# Nanobody design against an FHA domain protein

The target is an FHA domain-containing protein from the TACK group of archaea, possibly just one domain of it.

Target sequence: MEVPRREEIYEGIHVRAEEKRARLLGPNGLTIELELGVRAFGRRDFVGYVPEEDLDYISRRHFEIKGTKEGYFIRDLGSLNGTWVNGNRIGREFVKLVNGAVIDVAEVARLRFSYESEDLGVPEI

Starting nanobody (VHH): EVQLVESGGGLVQPGGSLRLSCAASGYISSIYRTGWYRQAPGKGREFVAAIFRRGRTRYADSVKGRFTISRDNSKNTVYLQMNSLRAEDTAVYYCAAYTWGAYITRYWGQGTQVTVSS

Backbone model:
Amino acid sequence: MEVPRREEIYEGIHVRAEEKRARLLGPNGLTIELELGVRAFGRRDFVGYVPEEDLDYISRRHFEIKGTKEGYFIRDLGSLNGTWVNGNRIGREFVKLVNGAVIDVAEVARLRFSYESEDLGVPEI
Amino acid sequence: EVQLVESGGGLVQPGGSLRLSCAASGYISSIYRTGWYRQAPGKGREFVAAIFRRGRTRYADSVKGRFTISRDNSKNTVYLQMNSLRAEDTAVYYCAAYTWGAYITRYWGQGTQVTVSS
């Protein structure tokens, strides 16, 4: 008999009291709640939050975030003007986001990644 | 919180050159973009050139190949080298800087006059 792994007995408990939720905080009140799964981000997500003249620097599909139970990961989608995480330009390979990571989108928008229980606010530098 | 001081304007003959300077002071660590705009009498202010924190540059079509924007980080100064000047380049040239923060903010300098006349 397979001893019920803790999962069967702990299904309600193993769902874990709270899944850590994360969000992106950006300029002018931009707030994006992140979910499990993969989501692409681009120009449209910044309309109304960055100057109109700067939106063209952001590709329509610019970067992608993957949410998993192990954390959140980001990659660039071949953007024209780049994506940086904590000052390091990233490519098409997923890299892990640590709490408080600063994401620079095309040098015209800056986002802070944070878990909601550890919200650090919009980066000011 | 950011102060910009332009210099280098003046009177020059067509075909001549000038170099404009924009010295930045104050809370400059948040500047992600610095650029030049110009305004001729009776016209709106128009974009000329920009340089981003990581060195990428952009130019208006009317100045490409004639103007060069550059930066000296040790002096917190951005330059506009203007070559092959034409009468239509006559304008007040303004430096502008854009800063990150809870809001994106644009700061202007006082302007420096460039006059191209024979």
């Amino acid at each position: 008999m397979e001893v019920p792994r803790r999962e069967e007995i702990y299904e309600g408990i193993h769902v874990r009291a709270e899944e850590k939720r994360a969000r992106l905080l950006g300029p002018n009140g931009l707030t994006i709640e992140l979910e499990l799964g993969v989501r692409a981000f681009g120009r449209r997500d910044f309309v109304g939050y960055v100057p109109e003249e700067d939106l063209d620097y952001i590709s329509r599909r610019h970067f992608e975030i993957k949410g998993t139970k192990e954390g959140y990961f980001i990659r660039d989608l071949g953007s024209l003007n780049g994506t940086w995480v904590n000052g390091n330009r990233i490519g098409r390979e997923f890299v892990k986001l640590v709490n408080g990571a600063v994401i620079d989108v095309a040098e015209v928008a800056r986002l802070r990644f944070s878990y909601e229980s550890e919200d650090l606010g919009v980066p000011e530098i | 919180e950011v102060q910009l001081v332009e210099s280098g304007g003046g009177l020059v003959q067509p075909g001549g050159s000038l170099r404009l300077s924009c010295a930045a002071s104050g809370y400059i660590s948040s500047i992600y973009r610095t650029g030049w705009y110009r305004q001729a009498p009776g016209k709106g202010r128009e974009f000329v050139a920009a340089i981003f924190r990581r060195g990428r540059t952009r130019y208006a079509d009317s100045v490409k190949g004639r103007f060069t924007i550059s930066r000296d980080n040790s002096k917190n100064t951005v330059y506009l080298q203007m070559n092959s000047l034409r009468a239509e380049d006559t304008a007040v040239y303004y430096c502008a800087a854009y800063t990150w923060g809870a809001y994106i903010t644009r700061y202007w300098g006082q302007g420096t006059q460039v006059t191209v006349s024979s």

Both chains are numbered sequentially, without an antibody numbering scheme. The target's site includes acidic Glu53, Asp54, Asp104 and Glu107, a stretch running through Val108 and Ala109 to Arg110, and nearby Pro27, Asn28, Val50, Pro51 and Tyr57. All structures and binding effects here are computed predictions, not measurements.

Mutations are always in the binder. Each trial is compared with the parent sequence, the best design up to that point.

## Trial 1

Ser30→Thr + Trp100→Leu + Gly101→Ser + Tyr103→Phe is expected to lower affinity for the target. In CDR3, Trp100 covers target residues Glu107 through Arg110, while the smaller leucine reaches only Ala109 and Arg110. Lost coverage may contribute, since positions 30 and 101 have little contact to lose and Phe103 still rests on the target's Asn28.

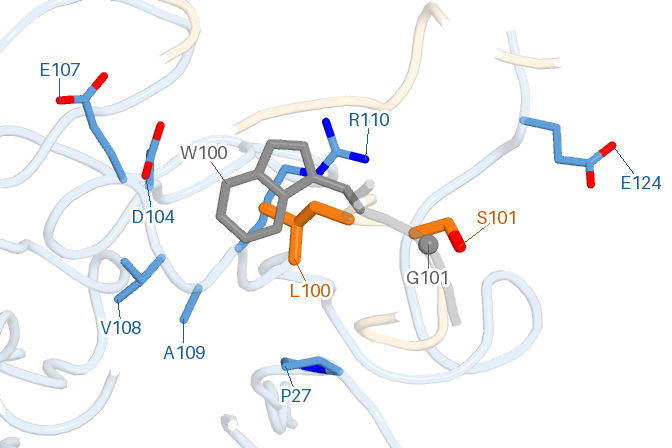
Trp100→Leu and Gly101→Ser near target Pro27 and Glu107 through Arg110, with old side chains gray, new ones orange and target residues blue. In every panel, a dashed line is a polar contact in that particular model; the text counts only contacts that most of the models share.

## Trial 2

With Arg53→Gln + Trp100→Met, the binder is predicted to grip the target better. Arg53 in CDR2 puts a positive charge beside the target's Arg110, whereas neutral glutamine hydrogen-bonds to it, plausibly turning repulsion into attraction. Flexible Met100 gives up target Glu107 but keeps Val108, Ala109 and Arg110. Both mutations enter the parent sequence.

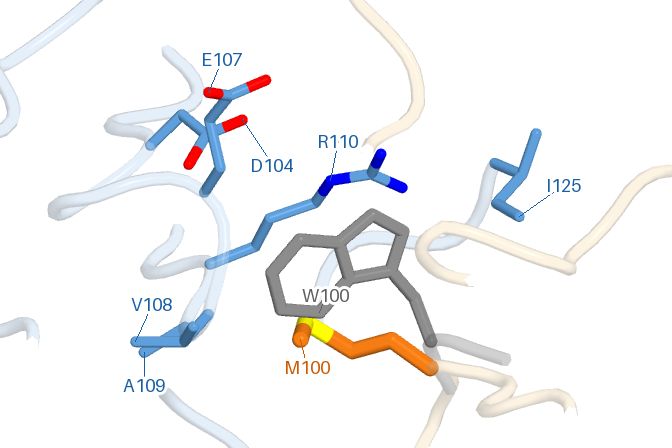
Trp100→Met beside target Glu107, Val108, Ala109 and Arg110.

## Trial 3

If the binder takes on Ile31→Phe + Gln53→Arg + Arg58→Lys + Ala102→Pro, its predicted engagement is severely impaired. Restoring Arg53 removes the hydrogen bond to target Arg110, a likely cost. Lys58 gains a salt bridge to target Asp56 and a bond to the Glu53 backbone, evidently not enough. Pro102 keeps the backbone bond to target Asn28 but may constrain CDR3, and position 31 stays off the interface.

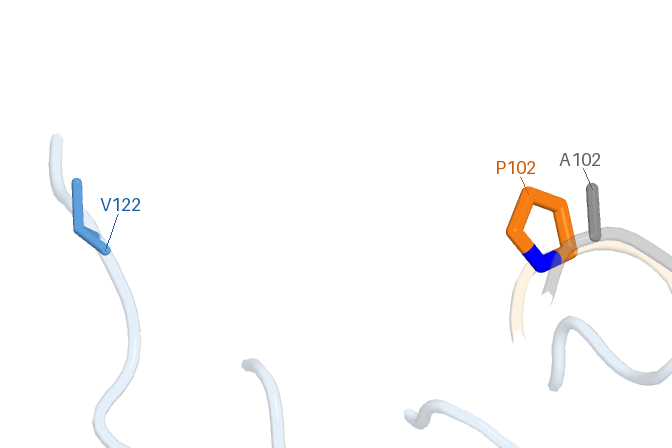
Ala102→Pro near target Val122.

## Trial 4

With Gly101→Asn + Ala102→Glu, modelled binding improves. The contacts do not explain why: Asn101 only brushes the target's Pro27 and C-terminal tail, and Glu102 makes the same backbone hydrogen bond to target Asn28 as alanine. Both mutations carry forward.

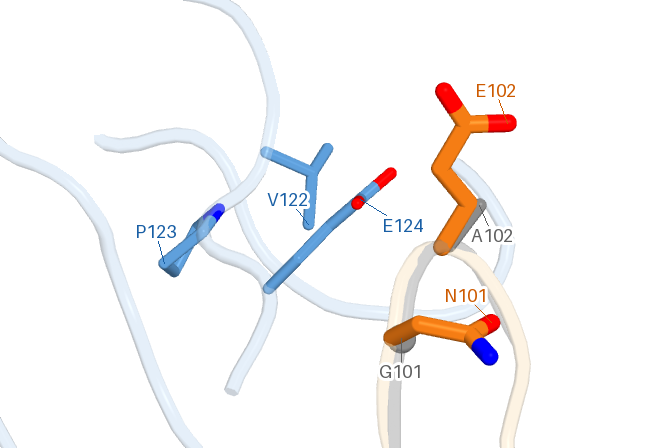
Gly101→Asn and Ala102→Glu near target Val122, Pro123 and Glu124.

## Trial 5

The prediction for Tyr32→Arg + Tyr103→Gln is a large loss in affinity. Tyr32 in CDR1 touches the target lightly, and arginine there brings a like charge close to target Arg110. Gln103 loses most of the ring's contact with target Asn28, and binder Arg33 loses its salt bridge to target Glu53. All three effects could contribute.

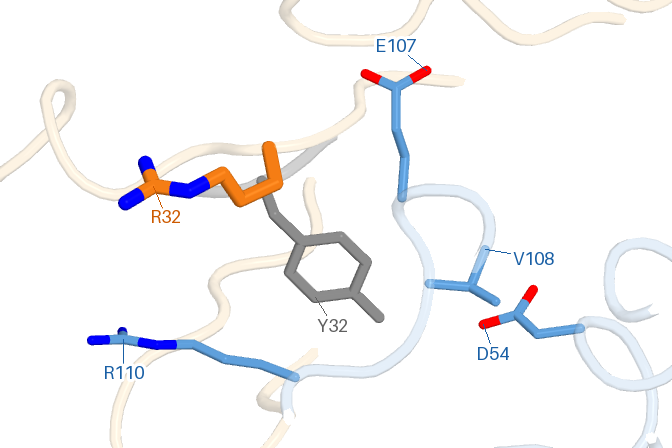
Tyr32→Arg among target Asp54, Glu107, Val108 and Arg110.

## Trial 6

Here Gln53→Pro + Met100→Leu + Tyr103→Phe + Arg106→Lys lowers predicted binding. Pro53 lies against target Glu107 but cannot form glutamine's hydrogen bond to Arg110, and Leu100 trades target Val108 for Pro27 and Ile125. Phe103 and Lys106 keep their contacts with target Asn28 and Glu53, respectively. The first two changes look the likelier causes, despite extra packing by binder Tyr32.

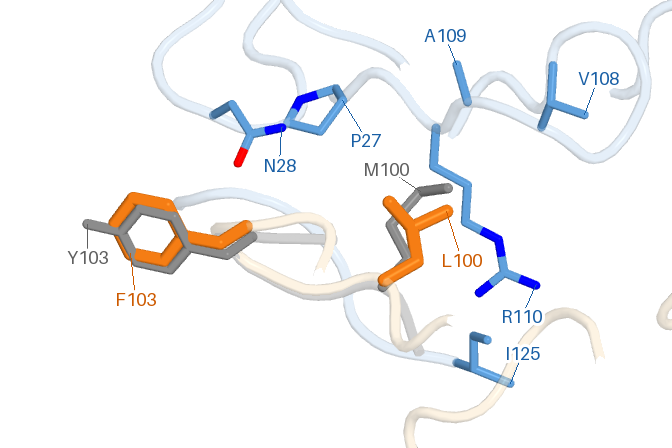
Met100→Leu and Tyr103→Phe with target Pro27, Asn28, Val108, Ala109 and Arg110.

## Trial 7

Tyr98→Val + Ile104→Val is expected to lower affinity sharply. Val98 cannot make tyrosine's hydrogen bond to target Glu53. Ile104 sits on a hydrophobic patch formed by target Pro27, Val50 and Pro51, and the shorter valine misses Val50, though it gains a backbone bond to Asn28. The two losses cannot be separated here.

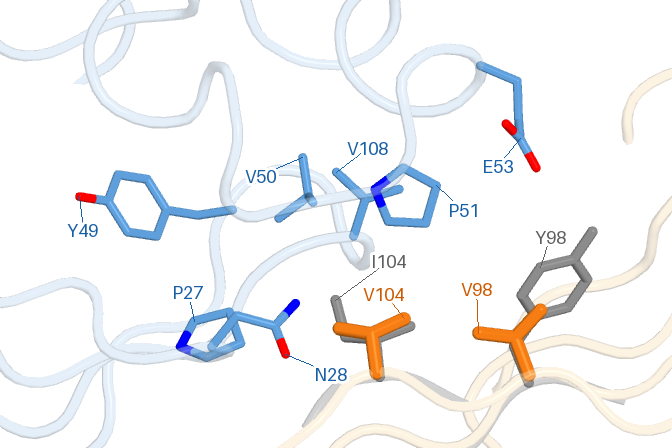
Tyr98→Val and Ile104→Val near target Pro27, Val50, Pro51 and Glu53.

## Trial 8

With Ile28→Thr + Tyr98→Leu + Met100→Trp + Asn101→Gly, the binder is predicted to grip far worse. Leu98 loses the hydrogen bond to target Glu53, and Gly101 loses asparagine's faint contacts. Trp100 adds packing on target Glu107, so broader coverage alone does not secure a gain. Binder position 28 has no steady contact either way.

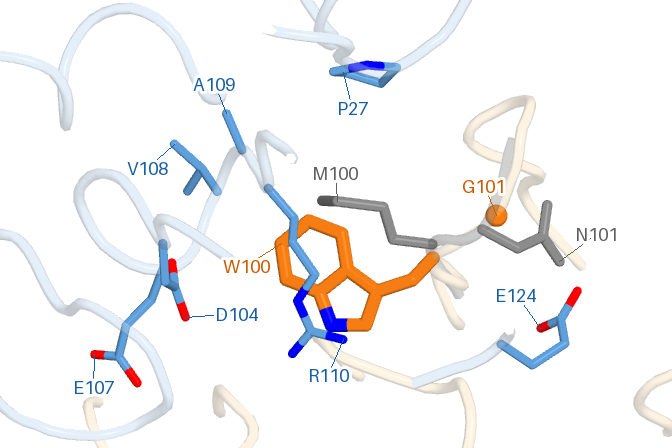
Met100→Trp and Asn101→Gly near target Pro27 and Glu107 through Arg110.

## Trial 9

If the binder takes on Met100→Tyr + Glu102→Arg, its computed engagement is greatly impaired. Tyr100 leaves target Val108, reaches Pro27 and hydrogen-bonds to the Arg110 backbone. Arg102 keeps the backbone bond to target Asn28 but reverses the charge. Lost packing or the charge reversal may matter, though the contacts do not account for so large a drop.

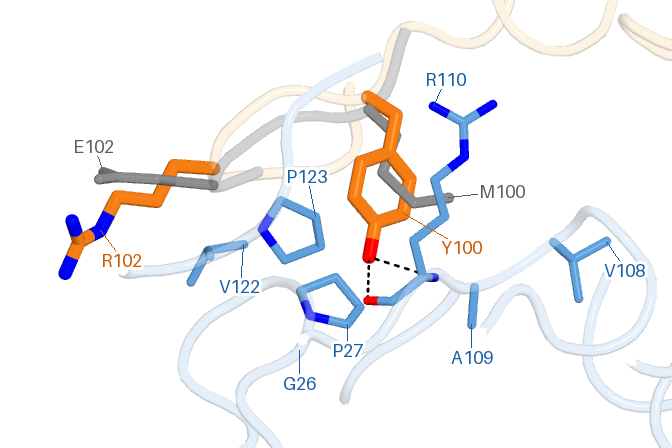
Met100→Tyr and Glu102→Arg near target Pro27, Val108, Arg110 and Val122.

## Trial 10

With Arg33→Leu + Glu102→Val, modelled binding suffers badly, and no reliable pose emerges. In the parent sequence, Arg33 in CDR1 forms salt bridges with target Glu53 and Asp54. Leucine cannot pair with these acids, making it a likelier cause than position 102, whose bond to target Asn28 uses the backbone.

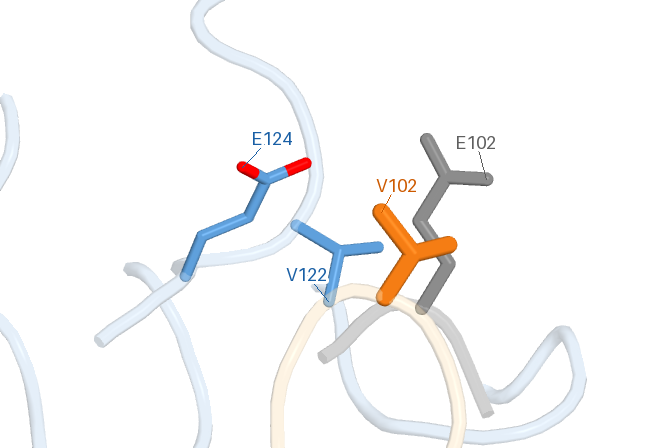
Glu102→Val near target Val122 and Glu124, with the variant laid onto the parent's pose.

## Trial 11

The prediction for Tyr32→Arg + Asn101→Gly + Glu102→Val + Ile104→Asn is a steep loss in affinity. Arg32 again approaches target Arg110, and the bridge from binder Arg33 to target Glu53 again disappears. Polar Asn104 abandons the hydrophobic patch and bonds to the backbone of target Val108, probably a poor exchange. Contacts at positions 101 and 102 change little.

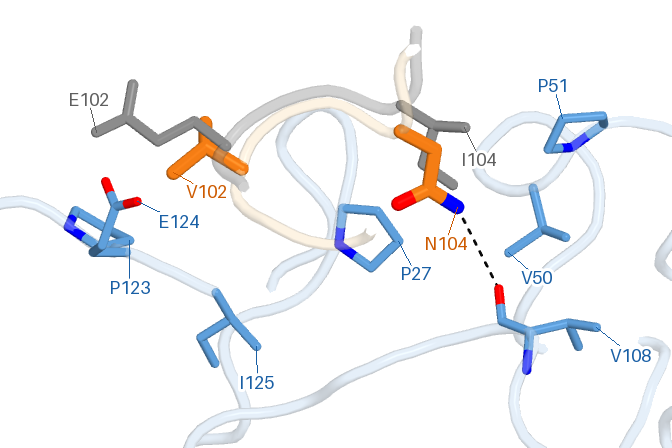
Glu102→Val and Ile104→Asn with target Pro27, Val50, Pro51, Val108 and Glu124.

## Trial 12

Here Tyr32→Arg + Ile104→Met greatly lowers predicted binding, leaving the placement of the binder uncertain. Arg32 may again be repelled by target Arg110. Methionine is hydrophobic but unbranched, and may fit target Pro27, Val50 and Pro51 less snugly than isoleucine.

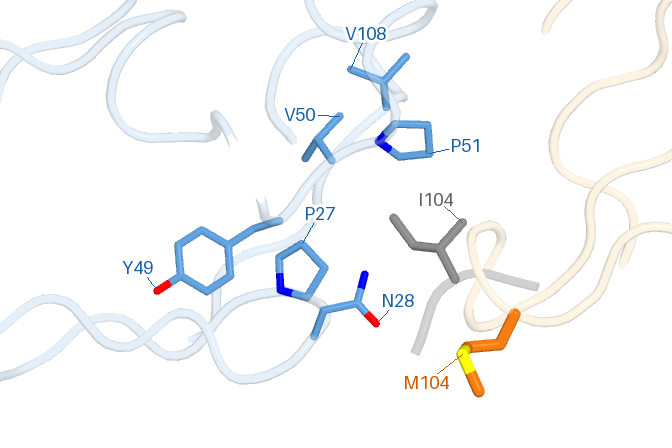
Ile104→Met beside target Pro27, Val50 and Pro51.

## Trial 13

Arg54→Asp + Ile104→Thr is expected to lower affinity drastically, and the complex cannot be modelled with confidence. Arg54 in CDR2 lies against target Trp84 and Glu107 and forms salt bridges with Asp104 and Glu107, so aspartate would face two like charges. Threonine also offers the hydrophobic patch less nonpolar surface. Either could be responsible.

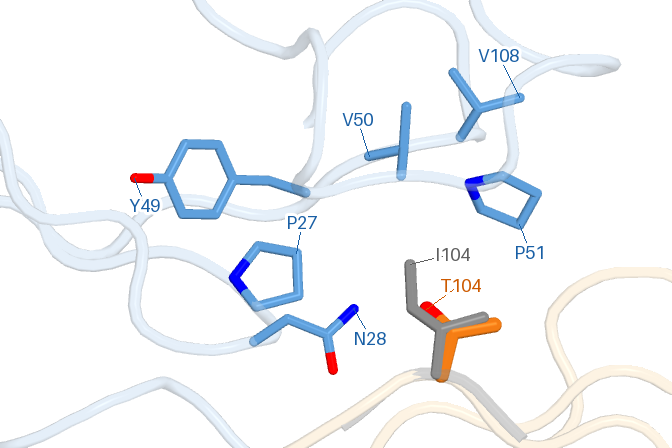
Ile104→Thr near target Pro27, Val50 and Pro51, with the variant laid onto the parent's pose.

## Trial 14

With Arg56→Ile + Arg58→His + Met100→Trp + Asn101→Gly, the predicted grip is far worse. Ile56 in CDR2 forfeits arginine's salt bridge to target Glu107, and Trp100 misses target Val108 in this model. His58 still rests on target Tyr57, while Gly101 loses only faint contacts. The missing salt bridge is a plausible main cost.

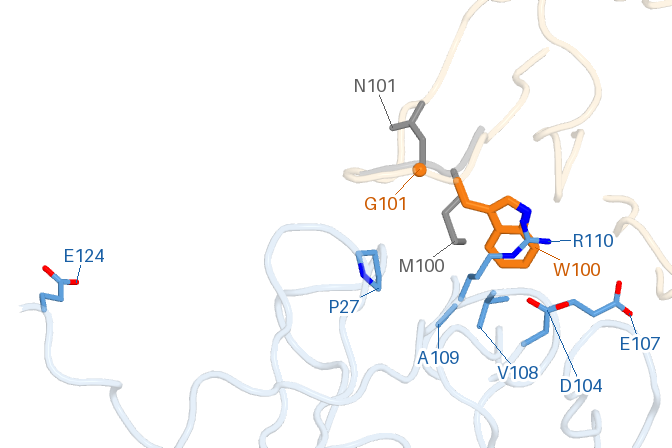
Met100→Trp and Asn101→Gly near target Pro27, Val108, Ala109 and Arg110.

## Trial 15

If the binder takes on Ser29→Tyr + Ser30→Val + Arg56→Thr + Ile104→Leu, its modelled engagement is heavily impaired. Thr56 reduces the salt bridge with target Glu107 to a hydrogen bond, and Leu104 loses steady contact altogether. The pose shifts, bringing binder Arg54 near the like-charged target Arg110 and pulling binder Phe52 off target Tyr57. Positions 29 and 30, at the edge by target Ile125, probably matter less.

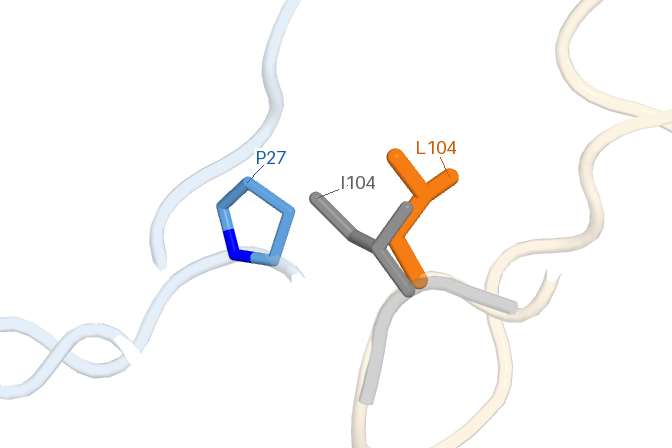
Ile104→Leu near target Pro27, with the old binder laid onto the new pose.

## Trial 16

With Ile31→Phe + Phe52→His + Met100→Trp + Asn101→Gly, predicted binding suffers. Phe52 in CDR2 packs against target Tyr57 and Glu107, whereas the more polar histidine leaves Tyr57 and hydrogen-bonds to Asp54 and the Glu107 backbone. The binder shifts, moving Trp100 onto target Val102 and Arg110 through Arg112. Backbone bonds from binder Arg54 to target Glu107 and from binder Glu102 to target Asn28 break, which may outweigh the new contacts. Phe31 and Gly101 make no steady contact.

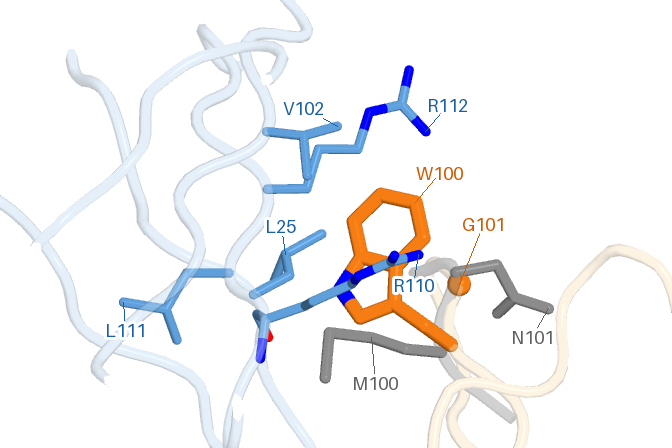
Met100→Trp and Asn101→Gly with target Val102, Arg110, Leu111 and Arg112, with the old binder laid onto the new pose.

## Trial 17

The prediction for Arg33→Lys + Arg58→His + Tyr98→Gly + Asn101→Gly is a gain in affinity. Lys33 keeps the salt bridges to target Glu53 and Asp54, His58 adds a hydrogen bond to its packing on target Tyr57, and Gly101 keeps the same light contacts. Gly98 gives up the bond to target Glu53, so that bond is dispensable in this combination. Glycine may leave room for other binder residues to reach Glu53, which valine and leucine might not. All four mutations carry forward.

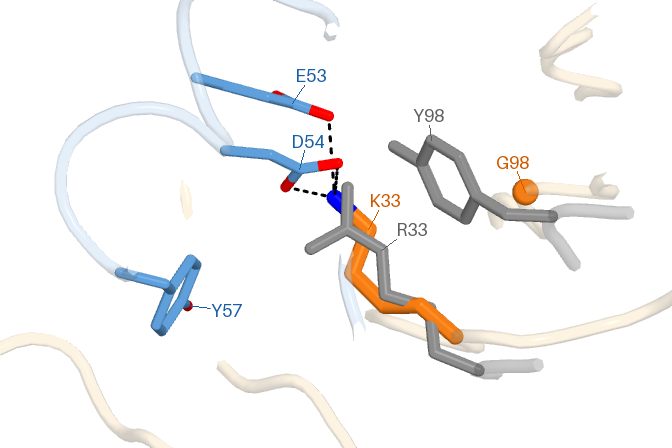
Arg33→Lys and Tyr98→Gly near target Glu53, Asp54 and Tyr57.

## The final design

The design from trial 17 is the best overall, and is predicted to bind far better than the start, with a confidently modelled interface. Its net changes are Arg33→Lys + Arg53→Gln + Arg58→His + Tyr98→Gly + Trp100→Met + Ala102→Glu.

Final sequence: EVQLVESGGGLVQPGGSLRLSCAASGYISSIYKTGWYRQAPGKGREFVAAIFQRGRTHYADSVKGRFTISRDNSKNTVYLQMNSLRAEDTAVYYCAAGTMGEYITRYWGQGTQVTVSS

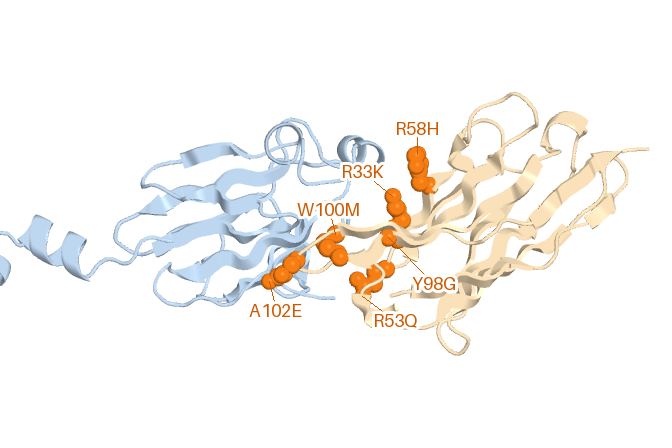
The whole final complex, with the target pale blue, the binder pale orange and side chains that differ from the start as orange spheres.

## What this target wants

No mutation is tested alone, so these preferences are inferred from combinations.

The predictions favor positive charge facing the target's acids: lysine or arginine at binder position 33 for Glu53 and Asp54, arginine at 54 for Asp104 and Glu107, and arginine at 56 for Glu107. In the final model, binder Arg106 and framework Tyr37 also engage target Glu53. Beside target Arg110, they favor neutral side chains, with glutamine at binder position 53 and tyrosine at 32.

For packing, they favor binder Ile104 on target Pro27, Val50 and Pro51, and binder Met100 across target Val108, Ala109 and Arg110. Binder Phe52 and His58 suit target Tyr57, while binder Tyr103 and the backbone of Glu102 hold target Asn28.

The predictions disfavor arginine at binder positions 32 and 53, loss of positive charge at 33, 54 or 56, and replacement of Ile104, where every variant tried, even valine or leucine, belongs to a much poorer design.